Substitutions in a minibinder against a Sinorhizobium DUF4142 protein

The target was a DUF4142 domain-containing protein from Sinorhizobium, possibly just one domain of it. The site lay on its helices, and the starting design was a 65-residue minibinder.

Target sequence: MRRRHVLCLAAAGALPIWPPLESAVAQEMAADDAERKHARSAMRVGALSLAASRTAENTTSDALLKQFAKWEIAEQEAVSNVLRSMEPYGGTSDGSGPPADAQLETMLDAEGRTALEKLRSLQGPAFDKAYVLLQSDGHKKLLAIHEEYVRSGRDRERRNVARLTRLLIEEHLEHLEMLRIRLG

Starting binder: MIFFRAYRLVFKLYNFYKANGGKLSKSVKKLMKFILRQAKKASKKSKEFKELSEFLDKFIKELKK

Folding the sequences together gives this model.
């Protein structure tokens, strides 16, 4: 084999010094993606919460749970709009309305779609309990997502948004716990 | 109960604002104003709300600067 052919393979075989090369590329992509990962993860979990709350507003006859669903809709819209507006090249400007139901469904993963379908199949007390459990699980996931970004995020402004959103999530988790106890 | 939760949230937001020396970005201020307006709506039904509402109005006005 010619030396030049071996050098071409060695250049392509920067792969033979795998995983150091893969590790360096992964570190760069992780650094670039941290802000996008935070926003995508938060919006995906938030999309399920928003879709579930729209369902609850029209399904539940429990006045306290309906009130929570209304607050959740408004707050998910505000947080989502802020996070989208912080994307470098594609953020939504101030005054954007909430995502349409069709757009929300494109944001859900398979687990989220399954959870939403199951919730929509329920009525009465079974619906109310399932909604509170789904919201509690979602808010715990959101809390972890924002706490991770507060610890490891590089953008001070996004970290401050995550810190504020964490305060809101913590208040909501207390509210959801009272609803859970009330519902038995 | 709603009033006490709203009060605690507003207090935490004010402490966050002070901890940053009142120097917050436009995006952070926008989110804070939204949360404060929601807290104001949640607390409107009590007599104690009047003092909280006056504080909220001053705080929101300061955030608009």
């Amino acid at each position: 084999m010619r030396r030049r052919h071996v050098l071409c393979l060695a250049a392509a075989g920067a792969l033979p010094i795998w995983p150091p090369l893969e590790s360096a590329v992964a570190q760069e992509m992780a650094a670039d993606d941290a802000e996008r990962k935070h926003a995508r993860s938060a919006m995906r979990v938030g999309a399920l919460s928003l879709a579930a709350s729209r369902t609850a507003e029209n399904t539940t006859s429990d006045a306290l749970l309906k009130q929570f669903a209304k607050w959740e809709i408004a707050e998910q819209e505000a947080v989502s709009n802020v996070l989208r507006s912080m994307e470098p090249y594609g953020g939504t400007s101030d005054g954007s309305g909430p995502p349409a139901d069709a757009q929300l469904e494109t944001m859900l993963d398979a687990e989220g779609r399954t959870a939403l379908e199951k919730l929509r199949s329920l009525q009465g007390p079974a619906f109310d309990k399932a909604y509170v459990l789904l919201q509690s699980d979602g808010h715990k996931k959101l809390l972890a997502i924002h706490e991770e970004y507060v610890r490891s995020g590089r953008d001070r402004e996004r970290r401050n948004v995550a810190r504020l959103t964490r305060l809101l999530i913590e208040e909501h988790l207390e509210h959801l716990e009272m609803l859970r106890i009330r519902l038995g | 109960m709603i009033f006490f939760r709203a009060y605690r949230l507003v207090f935490k937001l004010y402490n966050f604002y002070k901890a940053n020396g009142g120097k917050l970005s436009k995006s952070v201020k926008k989110l804070m104003k939204f949360i404060l307006r929601q807290a104001k709506k949640a607390s409107k039904k009590s007599k104690e709300f009047k003092e909280l509402s006056e504080f909220l109005d001053k705080f929101i006005k300061e955030l608009k600067k």

The site combined hydrophobic target residues, including W71, V79, V82, L164, L167 and L168, with charged and polar ones such as R156, E157, N160, E171 and E174. The binder faced it with two helices and their connecting loop. All structures and binding effects here came from computer prediction, not from experiments. Each step made one substitution in the template, meaning the best design so far.

K41H yielded a binder predicted to grip the target just as firmly as the template. Neither lysine nor histidine made a steady target contact from this spot in the binder's second helix, so there was probably little to gain or lose. The template stayed as it was.

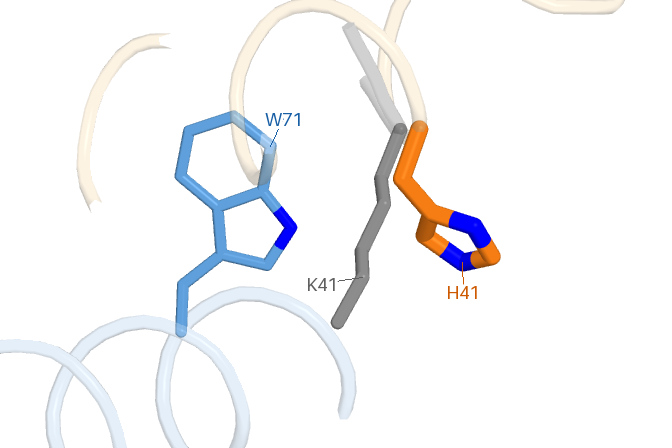
K41H near target W71, with the old side chain in gray, the new one in orange and target residues in blue. The close-ups each come from a single predicted structure, whose polar contacts are dashed; the discussion ignores those that don't recur across predictions.

For A42G, predicted binding stayed put. The alanine, in the same helix, had rested against target W71, which glycine hardly reached. That small contact seemed dispensable, and the substitution was not kept.

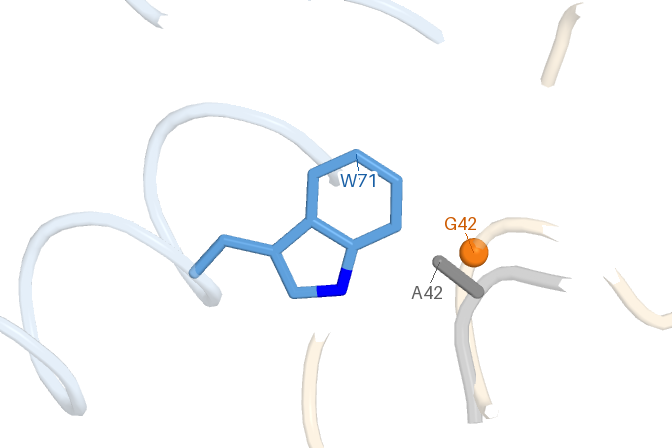
A42G beside target W71.

With Q38K applied, modelled binding was maintained. Lysine lay against target W71 as glutamine had, plausibly because both offer methylene groups to an aromatic ring. Binder K12 gained a salt bridge to target E170 and binder A42 left W71, among other shifts, but the template kept its glutamine.

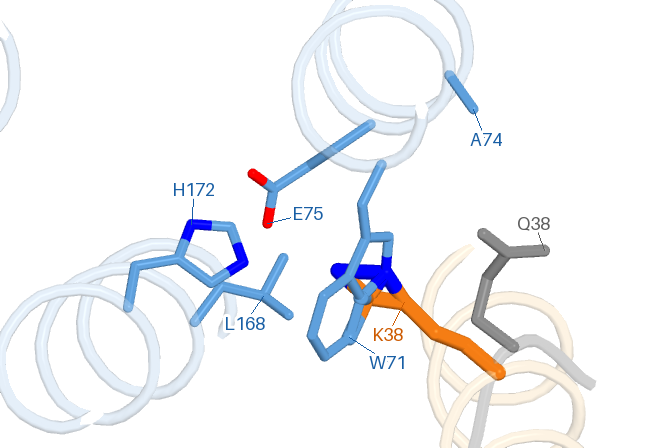
Q38K with target W71, A74, E75, L168 and H172.

Swapping in S27D left a design expected to bind much like the template. The serine, early in the second helix, had hydrogen-bonded to target E157. Aspartate lost that bond and only grazed target V82, S85 and M86, while binder V28 picked up target N160. Either the bond mattered little or the new contact offset it. Serine stayed.

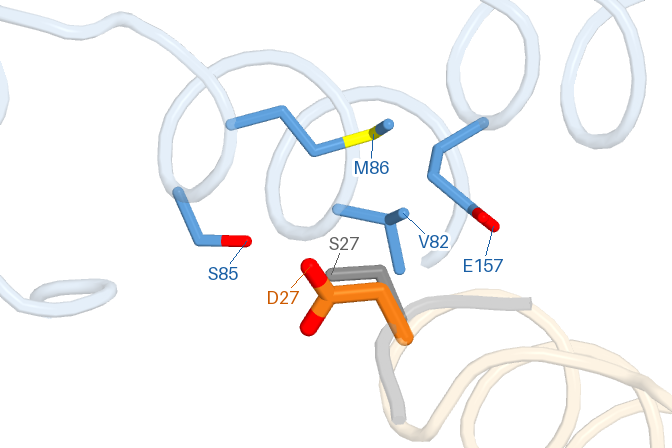
S27D with target V82, S85, M86 and E157.

F34Y appeared to compromise binding in the prediction. From the second helix, phenylalanine had packed against target A74, E75 and A78, and tyrosine kept the alanines but lost E75. Binder R5 also lost target M178, and binder A42 lost W71. The added hydroxyl may have fitted poorly on this patch and nudged the binder, so phenylalanine was retained.

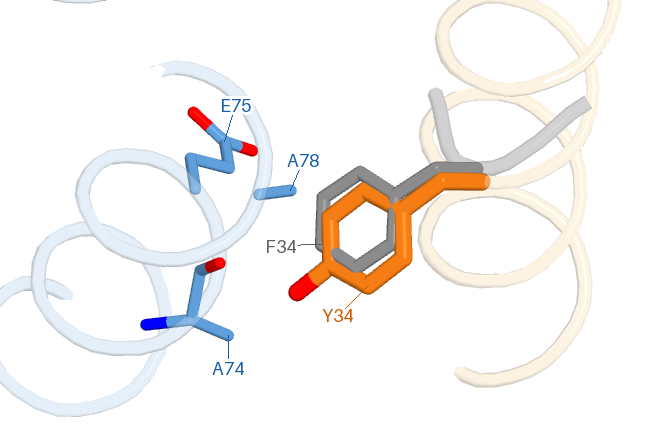
F34Y against target A74, E75 and A78.

In the S25D variant, the computed interaction with the target was greatly strengthened. This loop serine had hydrogen-bonded to target E157 and packed against it, and aspartate kept only the packing. However, binder S27 gained a backbone hydrogen bond and packing with E157, and binder V28 met target N160, although binder A42 lost W71.

An acid beside a glutamate would normally be unfavorable. Aspartate is good at capping the start of a helix, though, so it may have seated the second helix better, and nearby target R156 may have helped with the charge. S25D became the template.

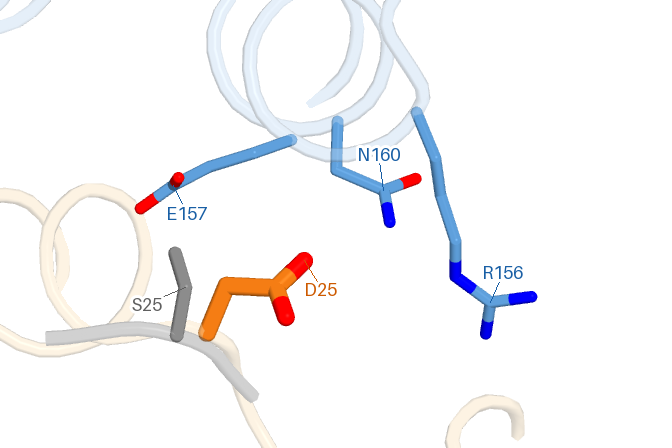
S25D with target R156, E157 and N160.

V28T gave a binder modelled to hold on as firmly as this new template. Near the start of the second helix, valine had touched target N160 and V161, whereas the similarly shaped but more polar threonine touched only N160. Binder D25 gained a hydrogen bond to N160 but also came close to the like charge of target E157. These effects may have cancelled, and valine stayed.

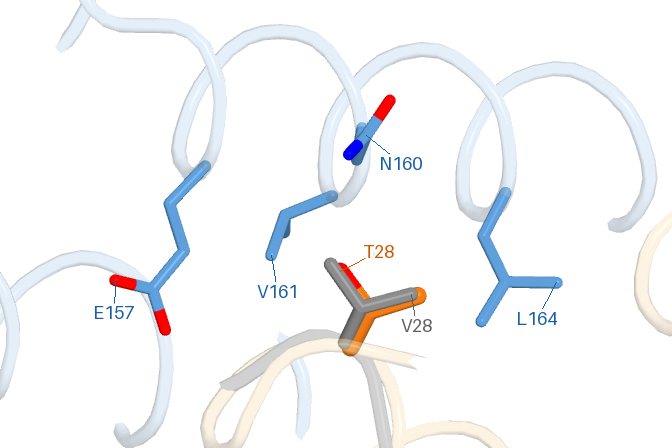
V28T with target E157, N160, V161 and L164.

For L31E, predicted binding went down sharply. Leucine had reached from the second helix to target V79 and L164. With glutamate, the binder could not be placed reliably, so there were no new contacts to interpret. The likely problem was burying a charge among hydrophobic side chains, which strips away its water and offers no partner in return. The substitution was dropped.

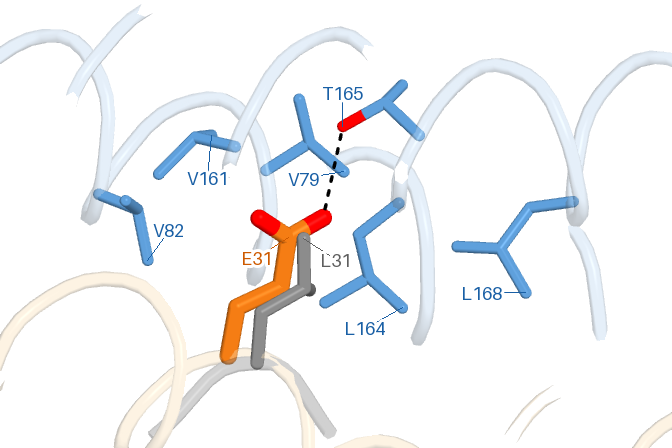
L31E with target V79, V82, V161, L164, T165 and L168.

With D25H applied, expected binding was reduced. Histidine still packed against target E157 and even added a backbone hydrogen bond, but binder S27 lost its hydrogen bonds and packing with that glutamate. Like the original serine, histidine made a bond of its own to E157 yet did worse than aspartate. This suggested that position 25 mattered more for how it set up its neighbors. D25 remained.

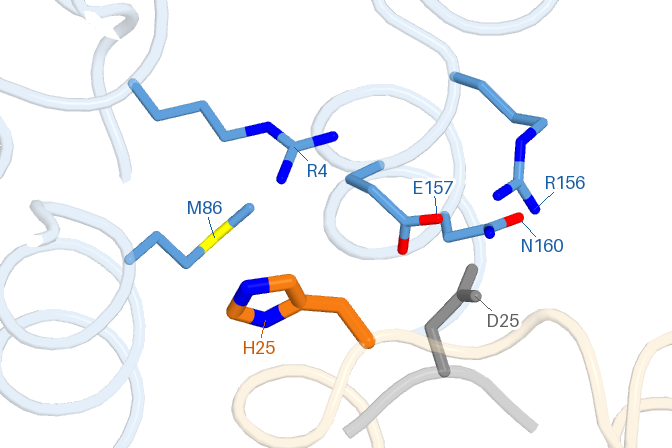
D25H with target R4, M86, R156, E157 and N160.

Swapping in N20L produced a stronger predicted binder. The asparagine, in the first helix, had only brushed target N160, whereas leucine packed against it. Binder K26 also gained a backbone hydrogen bond to target E157. Leucine probably covered this part of the site better, and its greater preference for helices may have helped. N20L joined S25D in the template.

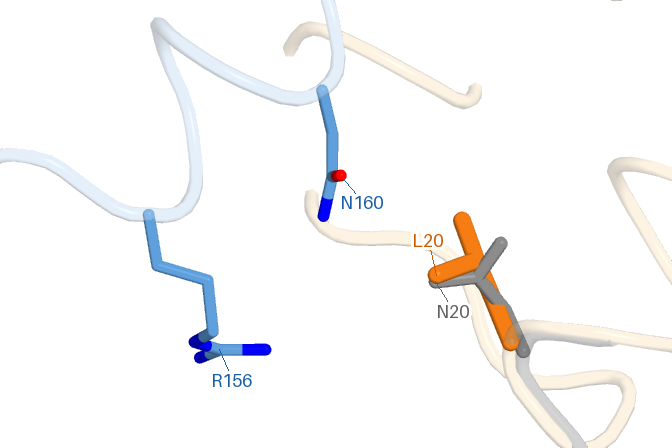
N20L with target R156 and N160.

Q38I appeared neutral in the model. In this template, glutamine made only glancing contact with target W71 and A74. Isoleucine packed on target A74 and E75, while binder F34 moved off those residues onto N81 and V82. Binder L31 gained V82, and binder K12 lost target L167. This looked like an even trade, and it was not carried forward.

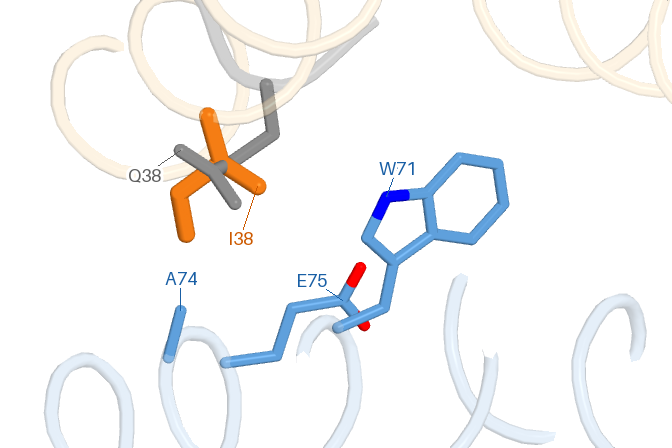
Q38I with target W71, A74 and E75.

When V28T was tried again, now alongside L20, the predicted interaction was preserved. Threonine touched target N160 just as valine did. Binder D25 again gained a hydrogen bond to N160, while binder K26 lost its backbone bond to target E157. The position seemed to accept either small branched side chain, and the template was unchanged.

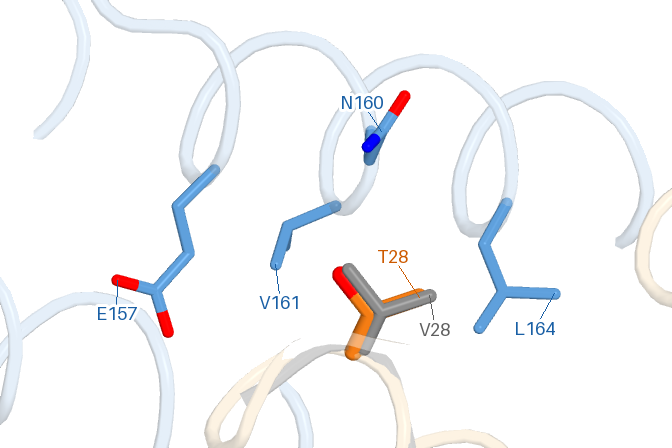
V28T in the L20 template, with target E157, N160, V161 and L164.

K30I yielded a design computed to grip about as firmly as the template. The lysine, in the second helix, had lain against target V82, which the shorter isoleucine scarcely touched. Extra hydrophobicity presumably offered little without the reach to use it. Lysine was kept.

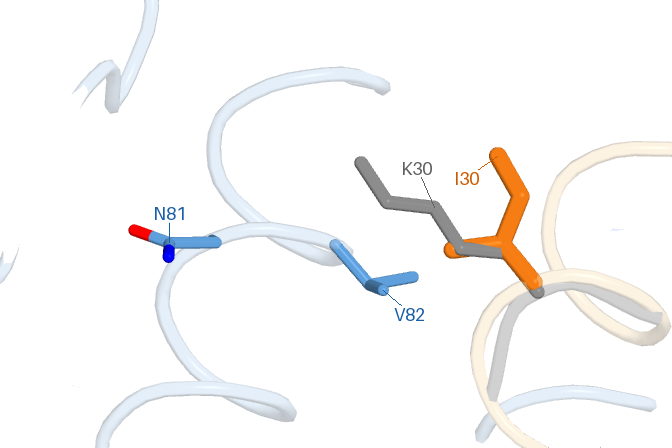
K30I with target N81 and V82.

For S27Y, modelled binding held steady. Tyrosine gave up serine's side-chain hydrogen bond to target E157, but kept the backbone bond and the packing on E157 and M86. Its ring also reached target V82 and S85, while binder K30 lost V82. Together with S27D, this suggested that the serine hydroxyl was not essential. The template stayed the same.

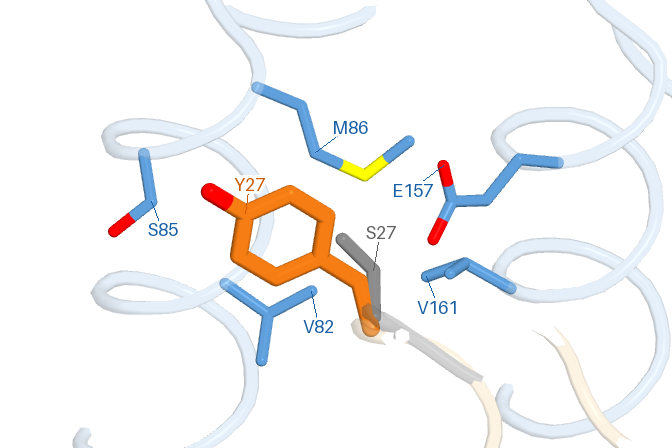
S27Y with target V82, S85, M86, E157 and V161.

With L13E applied, predicted binding was greatly reduced. Leucine and glutamate alike made only slight contact from the first helix with target L164 and L167, so direct contacts did not explain the size of the drop. Elsewhere, binder R5 lost target H175 and binder K26 lost its backbone bond to E157. A charge here may have been poorly tolerated beside the target's leucines, or may have disturbed the packing between the binder's helices. The substitution was discarded.

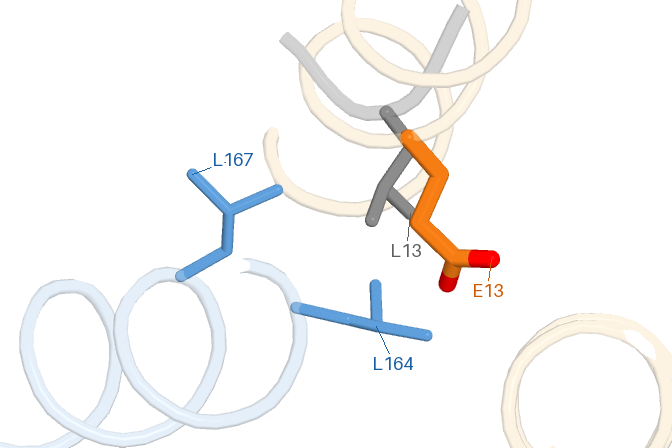
L13E with target L164 and L167.

The best design overall carried S25D and N20L. It was predicted to bind far better than the start, with a confidently modelled interface in which binder D25 formed a salt bridge to target R156.

Final binder: MIFFRAYRLVFKLYNFYKALGGKLDKSVKKLMKFILRQAKKASKKSKEFKELSEFLDKFIKELKK

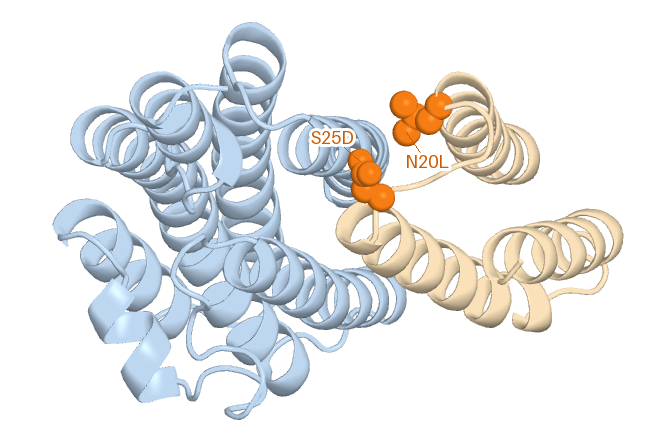
The final complex, with the target in pale blue, the binder in pale orange and the side chains that differ from the start as orange spheres.

Overall, the predictions favored a hydrophobic center, with binder L31 on target V79 and L164, and phenylalanine rather than tyrosine at binder 34, over target A74, E75 and A78. Binder F16, M32 and I35 also covered target L164, while binder R5 and R8 formed salt bridges to target E171 and E174, though none of these was varied. Around the loop, the predictions favored aspartate over serine or histidine at binder 25, next to target R156 and E157, and leucine over asparagine at binder 20, against target N160.

Binder positions 27, 28, 30, 38, 41 and 42 tolerated the substitutions tried, with no predicted gain. The clearest thing to avoid was glutamate at binder 13 or 31, where the predictions strongly preferred leucine beside the target's hydrophobic patch.